# Mutating a minibinder against ribosomal protein bL21

The target was the bacterial large ribosomal subunit protein bL21.

Target sequence: MATKKKEITTAVAVIELGGKQFIVKEGDKVESEKLAAKEGDTITVKEVLLVNDGVETKVGTPYIEGASVSLKYDREALGEKVEIRKYKAKSRYRRTTGHRQTKSHLTVTGISLK

Starting binder sequence: PSEPERKAREAIRILRELVRSGKMAYRTLIILLEALILIIEMQADRETGEARRRLERLVEEAERLREEVARMERAHNQ

Computed backbone of the complex, before any changes:
């Protein structure tokens, strides 16, 4: 049993947070519209539209019962501090000269399916 | 057929029905399909031979559905 758990950090989910959808894995940083929460809080998102726990994949209609994603509210910061390692997103983001507003920065701490 | 393959095929079927229902935003469906494609690719990378090829075909099927939804989104925005 233990030997099958070597890949336990491969869980993937799609959540709805702040009116937007995010593809997340454990440990991912998320930049959301400002949330009514305090730095250091744990936020549990139950609006989960898709989840894979390394074995099962479930798709919600629209939300999956018993699924949740936990995030830690790290801090408020300006929205331009996102490191973009993906190819196209950086180019489009750079072209948009929107407001430099305070955003919520979170870290995904867990994906649960129960 | 392997368990990852069976689950992937089931997920694609559910998403196809969600597309047909018209009750979910096209942008949301595209994101769900992008996540599913990522998941199936990760599963395929852990397989070899016939199992891998079957998962790669499911990736192609999911990609076609995503393209179909993208076309629907563009038509809707016209």
């Amino acid at each position: 049993m233990a030997t099958k758990k070597k890949e336990i950090t491969t869980a993937v989910a799609v959540i709805e947070l702040g009116g937007k959808q995010f593809i997340v894995k454990e440990g991912d940083k998320v930049e959301s519209e400002k949330l009514a929460a305090k730095e250091g809080d744990t936020i549990t998102v139950k609006e989960v539209l898709l989840v894979n726990d390394g074995v099962e994949t479930k798709v919600g209609t629209p939300y999956i019962e018993g699924a949740s994603v936990s995030l830690k509210y790290d801090r408020e910061a300006l929205g331009e501090k996102v490191e973009i390692r993906k190819y196209k997103a950086k180019s489009r983001y750079r072209r948009t000269t929107g407001h430099r507003q305070t955003k919520s920065h979170l870290t995904v701490t867990g994906i649960s399916l129960k | 057929p392997s368990e990852p393959e069976r689950k992937a095929r089931e997920a694609i079927r559910i998403l196809r029905e969600l597309v047909r229902s018209g009750k979910m935003a096209y942008r949301t469906l595209i994101i769900l399909l992008e996540a599913l494609i990522l998941i199936i690719e990760m599963q395929a990378d852990r397989e070899t031979g016939e199992a891998r090829r079957r998962l790669e075909r499911l990736v192609e099927e999911a990609e076609r559905l995503r393209e179909e939804v993208a076309r629907m989104e563009r038509a809707h925005n016209q």

Every structure and binding outcome described here was computed, and none was measured in an experiment.

## L32→F + R46→P

In the binder's second helix, L32 rested against target V14, L49 and L50, while R46 grazed target E7, T10 and G54. Mutating both was predicted to weaken binding greatly, so the starting design remained the parent sequence. The variant could not be placed reliably on the target. Proline may have disrupted the helix, or phenylalanine may have crowded the hydrophobic patch.

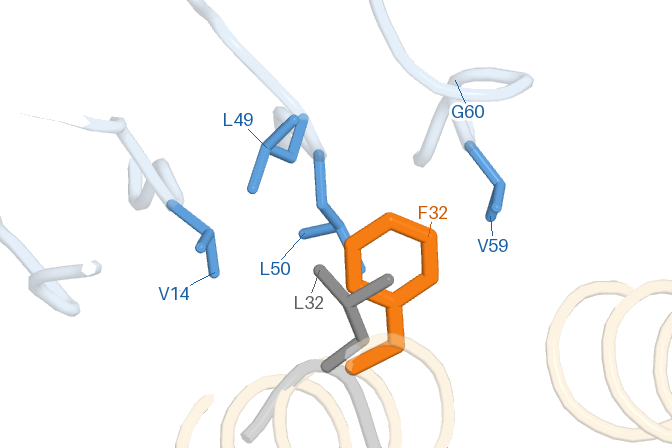
Binder L32→F, with the old side chain in gray, the new one in orange, and target V14, L49, L50, V59 and G60 in blue. In every panel, a dashed line is a polar contact in that particular model; the text follows the consensus of the predictions, so the two can differ.

## L18→Q

L18, in the binder's first helix, lay against target T61. With glutamine there, the modelled interaction was essentially unchanged, and the mutation was not kept. Q18 only skimmed T61, suggesting that this close contact was dispensable.

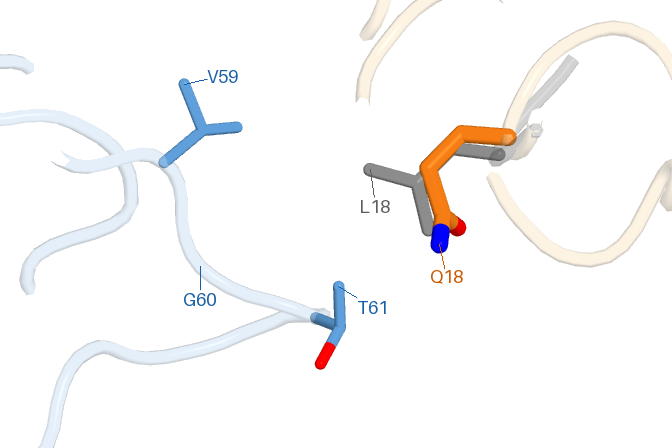
Binder L18→Q beside target V59, G60 and T61.

## I14→Y + I39→N

Binder I14, in helix 1, contacted target V59, and I39, in helix 2, contacted target V12 and N52. This pair brought a large predicted loss and was dropped. No dependable bound structure emerged. Either the bulk of tyrosine or the polarity of asparagine could have spoiled a hydrophobic contact.

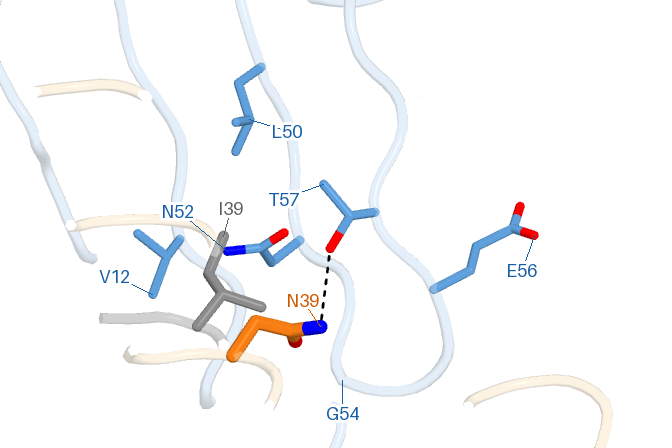
Binder I39→N among target V12, L50, N52, G54, E56 and T57.

## Q43→W

Q43, in binder helix 2, lightly touched target N52 and T57. The tryptophan variant was predicted to bind far more weakly and was discarded. W43 made the same faint contacts, so the large ring added no real packing, but the contacts alone did not explain the loss.

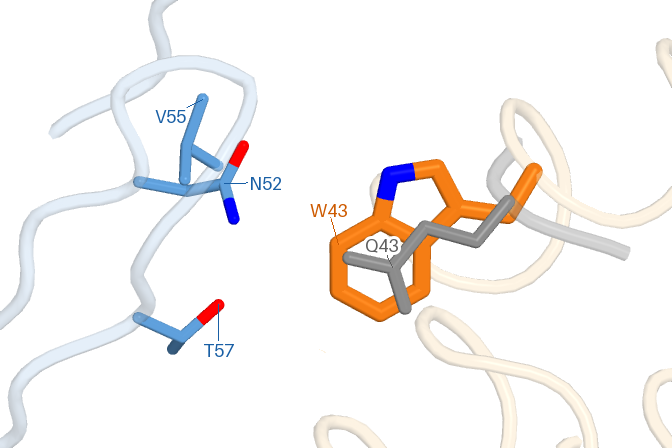
Binder Q43→W near target N52, V55 and T57.

## L15→F

Binder L15, in helix 1, sat against target V59. Phenylalanine left predicted binding about level, and the parent sequence stood. F15 still met V59, and binder M42 gained target T10, but binder I14, L18 and M24 lost their respective contacts with target V59, T61 and P62. The ring may have shifted the binder, trading some contacts for another.

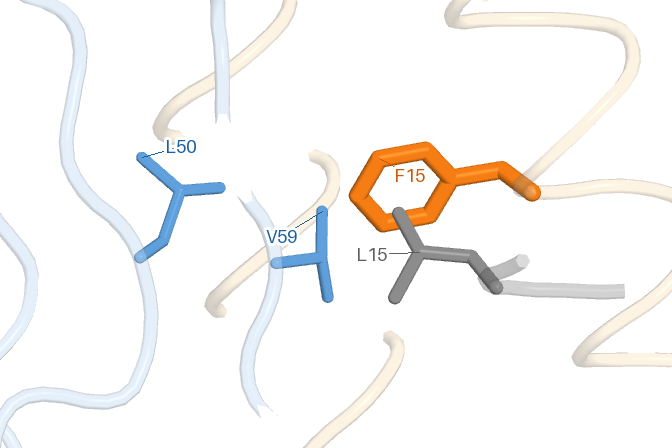
Binder L15→F with target L50 and V59.

## I31→T + Q43→Y

In binder helix 2, I31 contacted target V14, Q21 and I23, while Q43 brushed target N52 and T57. Together the mutations made little predicted difference and were not adopted. T31 kept Q21 and I23 but lost V14, and Y43 formed hydrogen bonds to N52 and the backbone of target V55. The new bonds may have offset the lost packing, though neither mutation was tested alone.

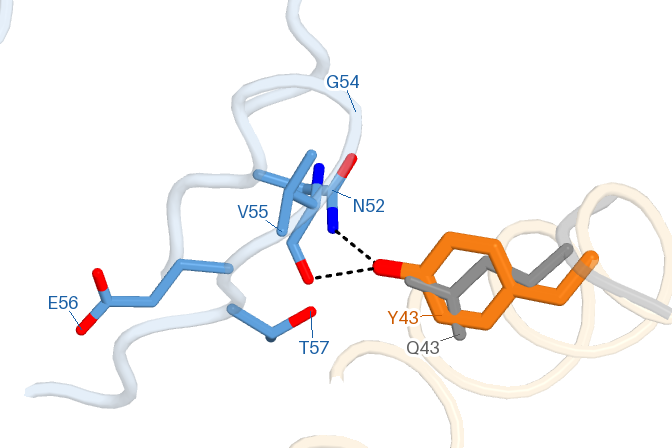
Binder Q43→Y beside target N52, G54, V55, E56 and T57.

## A11→L

The small A11 of binder helix 1 scarcely reached target T57 and V59. Leucine was predicted neither to boost nor to diminish binding, so alanine stayed. L11 settled against T57, but binder I14 and L15 lost their hold on V59, which probably cancelled any benefit.

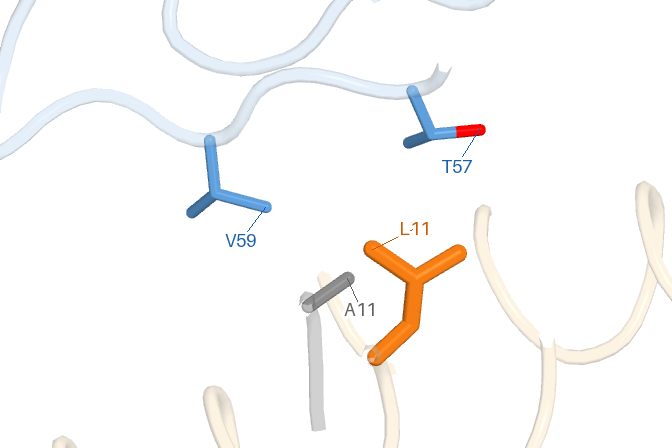
Binder A11→L near target T57 and V59.

## L32→S + Q43→H

Binder L32 covered target V14, L49 and L50, and Q43, further along helix 2, had glancing contact with target N52 and T57. The modelled interaction got much weaker, and the variant was set aside. S32 hardly reached the hydrophobic patch and H43 only grazed target N52 and G54, although binder T28 picked up L49. A small polar serine plausibly left the patch poorly covered, but histidine may also have contributed.

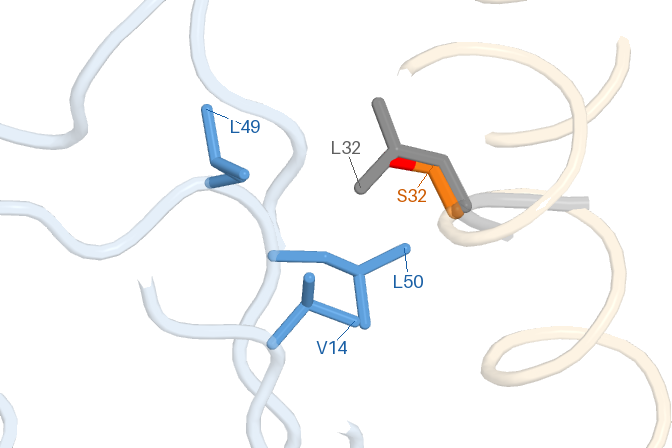
Binder L32→S facing target V14, L49 and L50.

## I39→Y

I39, in binder helix 2, nestled against target V12 and N52. Tyrosine was predicted to diminish binding sharply, and isoleucine was retained. The variant had no trustworthy placement on the target, so its contacts could not be read. The site probably lacked room for a long aromatic side chain.

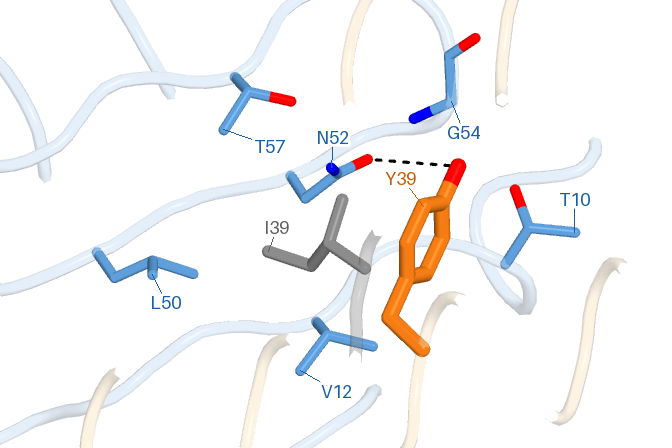
Binder I39→Y among target T10, V12, L50, N52, G54 and T57.

## L18→V

This variant shortened binder L18, the helix 1 residue lying against target T61. The result was a predicted loss, leaving the parent sequence unchanged. V18 made only marginal contact with T61, but so had glutamine, at no apparent cost. The difference may lie in valine's β-branched shape, which suits helices less well than leucine or glutamine.

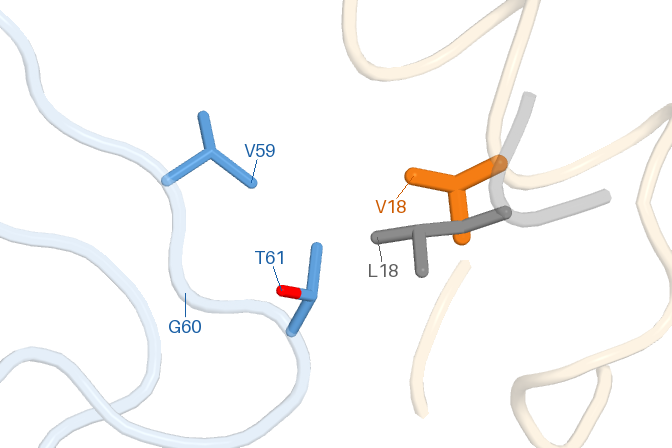
Binder L18→V beside target V59, G60 and T61.

## R46→Q

Binder R46, in helix 2, lay just within reach of target E7, T10 and G54. Predicted binding held steady with glutamine, which was not carried forward. Q46 brushed target K6 and I8 instead, suggesting a peripheral position where the positive charge mattered little.

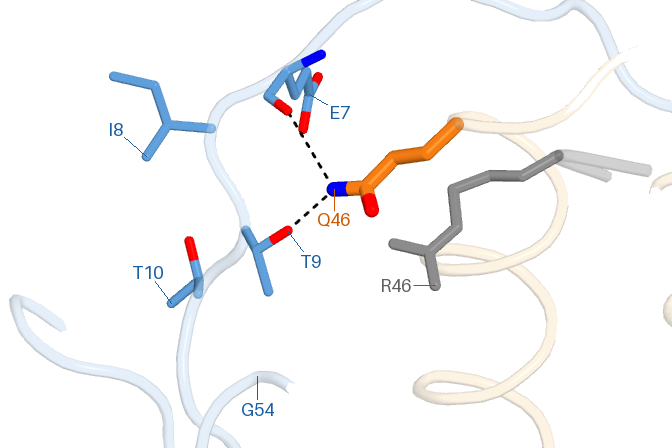
Binder R46→Q near target E7, I8, T9, T10 and G54.

## E34→P

E34, within binder helix 2, made only slight contact with target I23. Proline produced a large predicted loss and was rejected. The complex could not be modelled with confidence. Because proline lacks the backbone NH needed for helical hydrogen bonding, it likely distorted the helix carrying binder I31, L32 and I39.

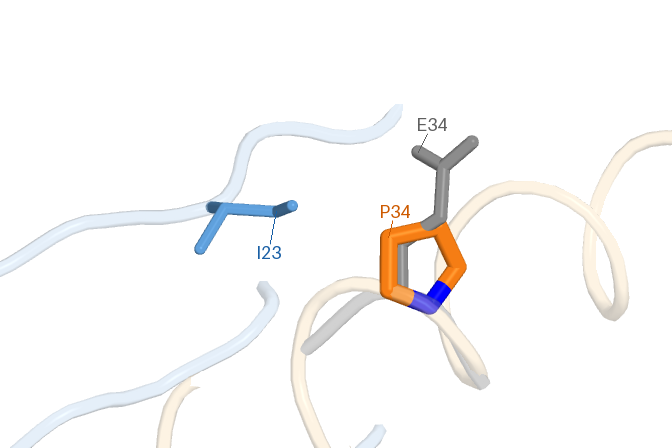
Binder E34→P next to target I23.

## M24→L + E34→W

M24, in a binder loop, leaned on target P62, while E34, in helix 2, skimmed target I23. This variant was predicted to bind much more weakly and was not kept. W34 gained close contact with I23, whereas L24 nearly lost P62. The shorter loop side chain or the bulky ring could have been responsible; either way, a new contact did not guarantee a predicted gain.

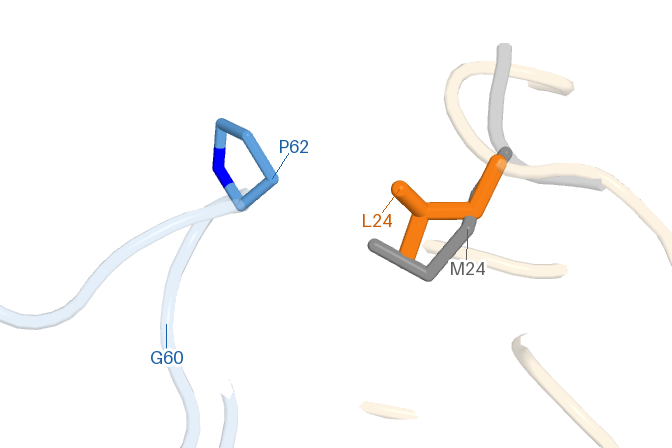
Binder M24→L with target G60 and P62.

## A35→G + D45→A

In binder helix 2, A35 sat against target I23, and D45 had no consistent target contact. The pair was predicted to strengthen binding, and this variant became the parent sequence. G35 only grazed target V14, I23 and L50, and A45 still had no stable partner. The gains appeared elsewhere: binder K7 formed a salt bridge with target E56, binder I39 reached target L50, and binder M42 met target T10. Removing the methyl group at position 35 may have let the helix settle differently, but removing the charge at 45 could also have helped.

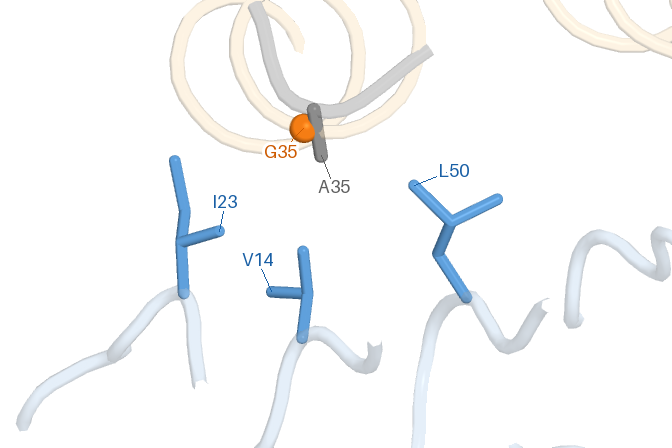
Binder A35→G facing target V14, I23 and L50.

## E3→R

E3, near the start of binder helix 1, had no lasting contact with the target. With arginine the modelled interaction got stronger, and the mutation joined the parent sequence. R3 formed a salt bridge with target E56, and binder T28 rested on target Q21, as it had in the starting design. Reversing the charge probably turned repulsion from E56 into attraction.

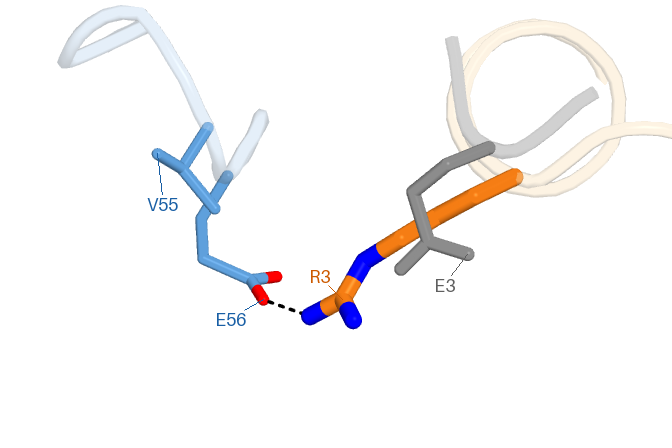
Binder E3→R near target V55 and E56.

## K7→D

Binder K7, one turn along helix 1 from R3, held its own salt bridge with target E56. Aspartate was predicted to boost binding and was carried forward. D7 fitted against target E56 and T57 and hydrogen-bonded to the T57 backbone, while R3 gained packing against E56. With R3 supplying a positive charge nearby, a short hydrogen-bond acceptor was apparently worth more here than another cation.

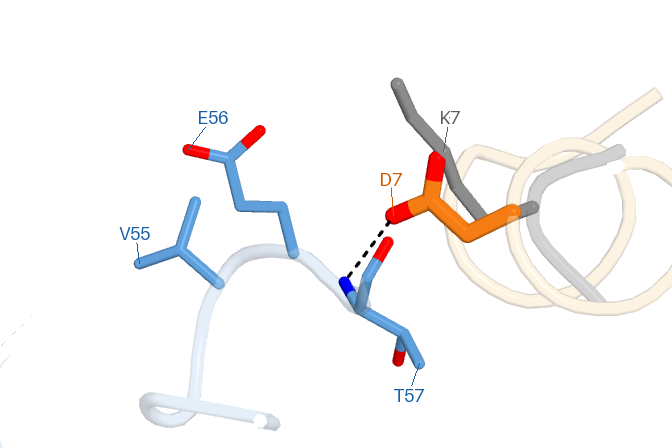
Binder K7→D beside target V55, E56 and T57.

## D7→R

This mutation replaced binder D7, which lay against target E56 and T57 and bonded to the T57 backbone. Arginine was predicted to weaken binding, so aspartate stayed. R7 made a salt bridge with E56, and binder M42 reached target K25. However, the backbone bond disappeared, as did the packing of binder R3 against E56 and of binder T28 against target Q21. Like lysine, arginine may have competed with R3 for the same partner.

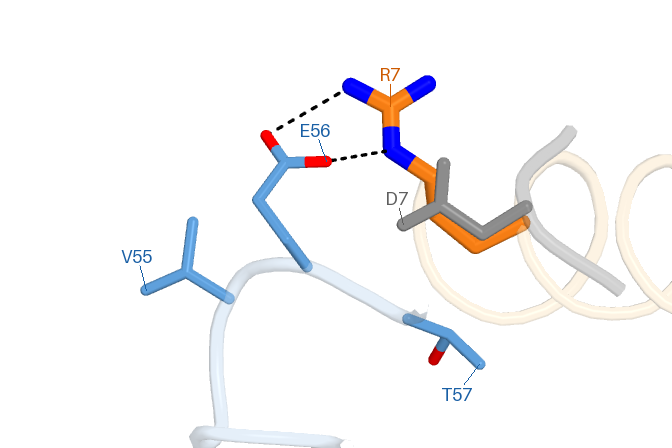
Binder D7→R beside target V55, E56 and T57.

## T28→L + I31→W

In helix 2 of the parent sequence, T28 touched target Q21, and I31 touched target Q21 and I23. Enlarging both gave a large predicted loss, and neither mutation was kept. L28 contacted Q21 and target L49, and W31 retained Q21 and I23, but binder D7 lost its packing against target E56. The added bulk may have tilted the binder enough to disturb that separate site.

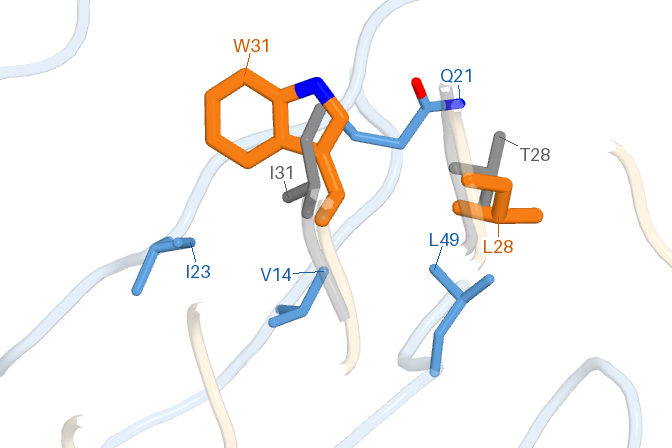
Binder T28→L + I31→W with target V14, Q21, I23 and L49.

## M24→R

The binder's loop residue M24 rested on target P62. The arginine variant was predicted to bind about as tightly as the parent sequence and did not replace it. R24 kept the P62 contact, probably because its long, flexible stem could stand in for methionine.

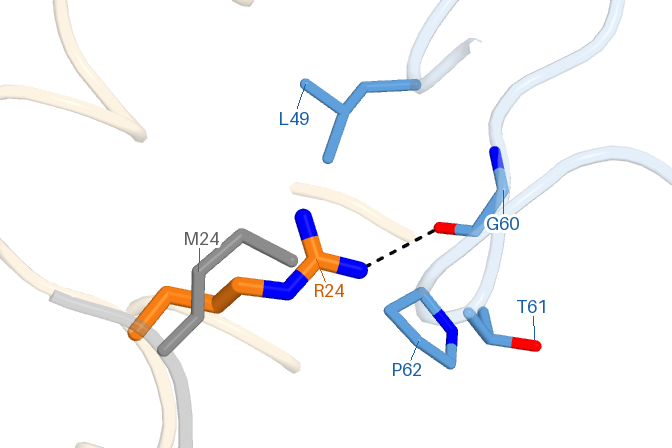
Binder M24→R near target L49, G60, T61 and P62.

## E3→R + K7→D + A35→G + D45→A

The best design carried these four mutations. It was predicted to bind far more tightly than the starting design, and its interface was modelled with confidence.

Final binder sequence: PSRPERDAREAIRILRELVRSGKMAYRTLIILLEGLILIIEMQAARETGEARRRLERLVEEAERLREEVARMERAHNQ

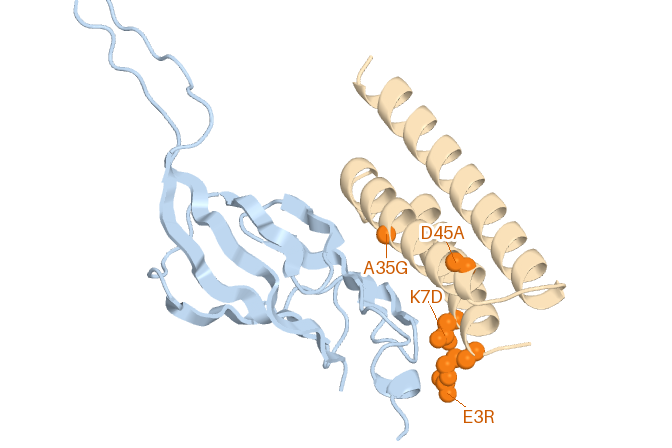
The whole final complex, with the target in pale blue, the binder in pale orange and the side chains that differ from the start as orange spheres.

## What the predictions favored against bL21

The predictions favored medium-sized aliphatic side chains on binder helix 2, laid across the target's strands. In the final complex, I31 met target Q21 and I23, L32 met target V14 and L49, and I39 met target V12, L50 and N52. Binder T28 and M42 flanked them, the former on target Q21 and the latter on target T10 and V12. Binder G35 and A45 were favored as a pair, with their separate roles unresolved.

Helix 1 added hydrophobic contacts, with binder I14 and L15 on target V59 and L18 on target T61. In the following loop, a long side chain at binder position 24, either methionine or arginine, suited target P62. Around target V55, E56 and T57, the predictions favored arginine at binder position 3 and, at position 7, an aspartate bonded to the target backbone in preference to lysine or arginine.

The predictions disfavored tyrosine at binder position 39, tryptophan at 43, valine at 18 and proline within helix 2. Variants that put aromatic or small polar residues at 32, or enlarged 28 and 31 together, also fared poorly, though each carried two mutations. Extra bulk was best treated with caution, since a contact gained in one place often came with another lost elsewhere.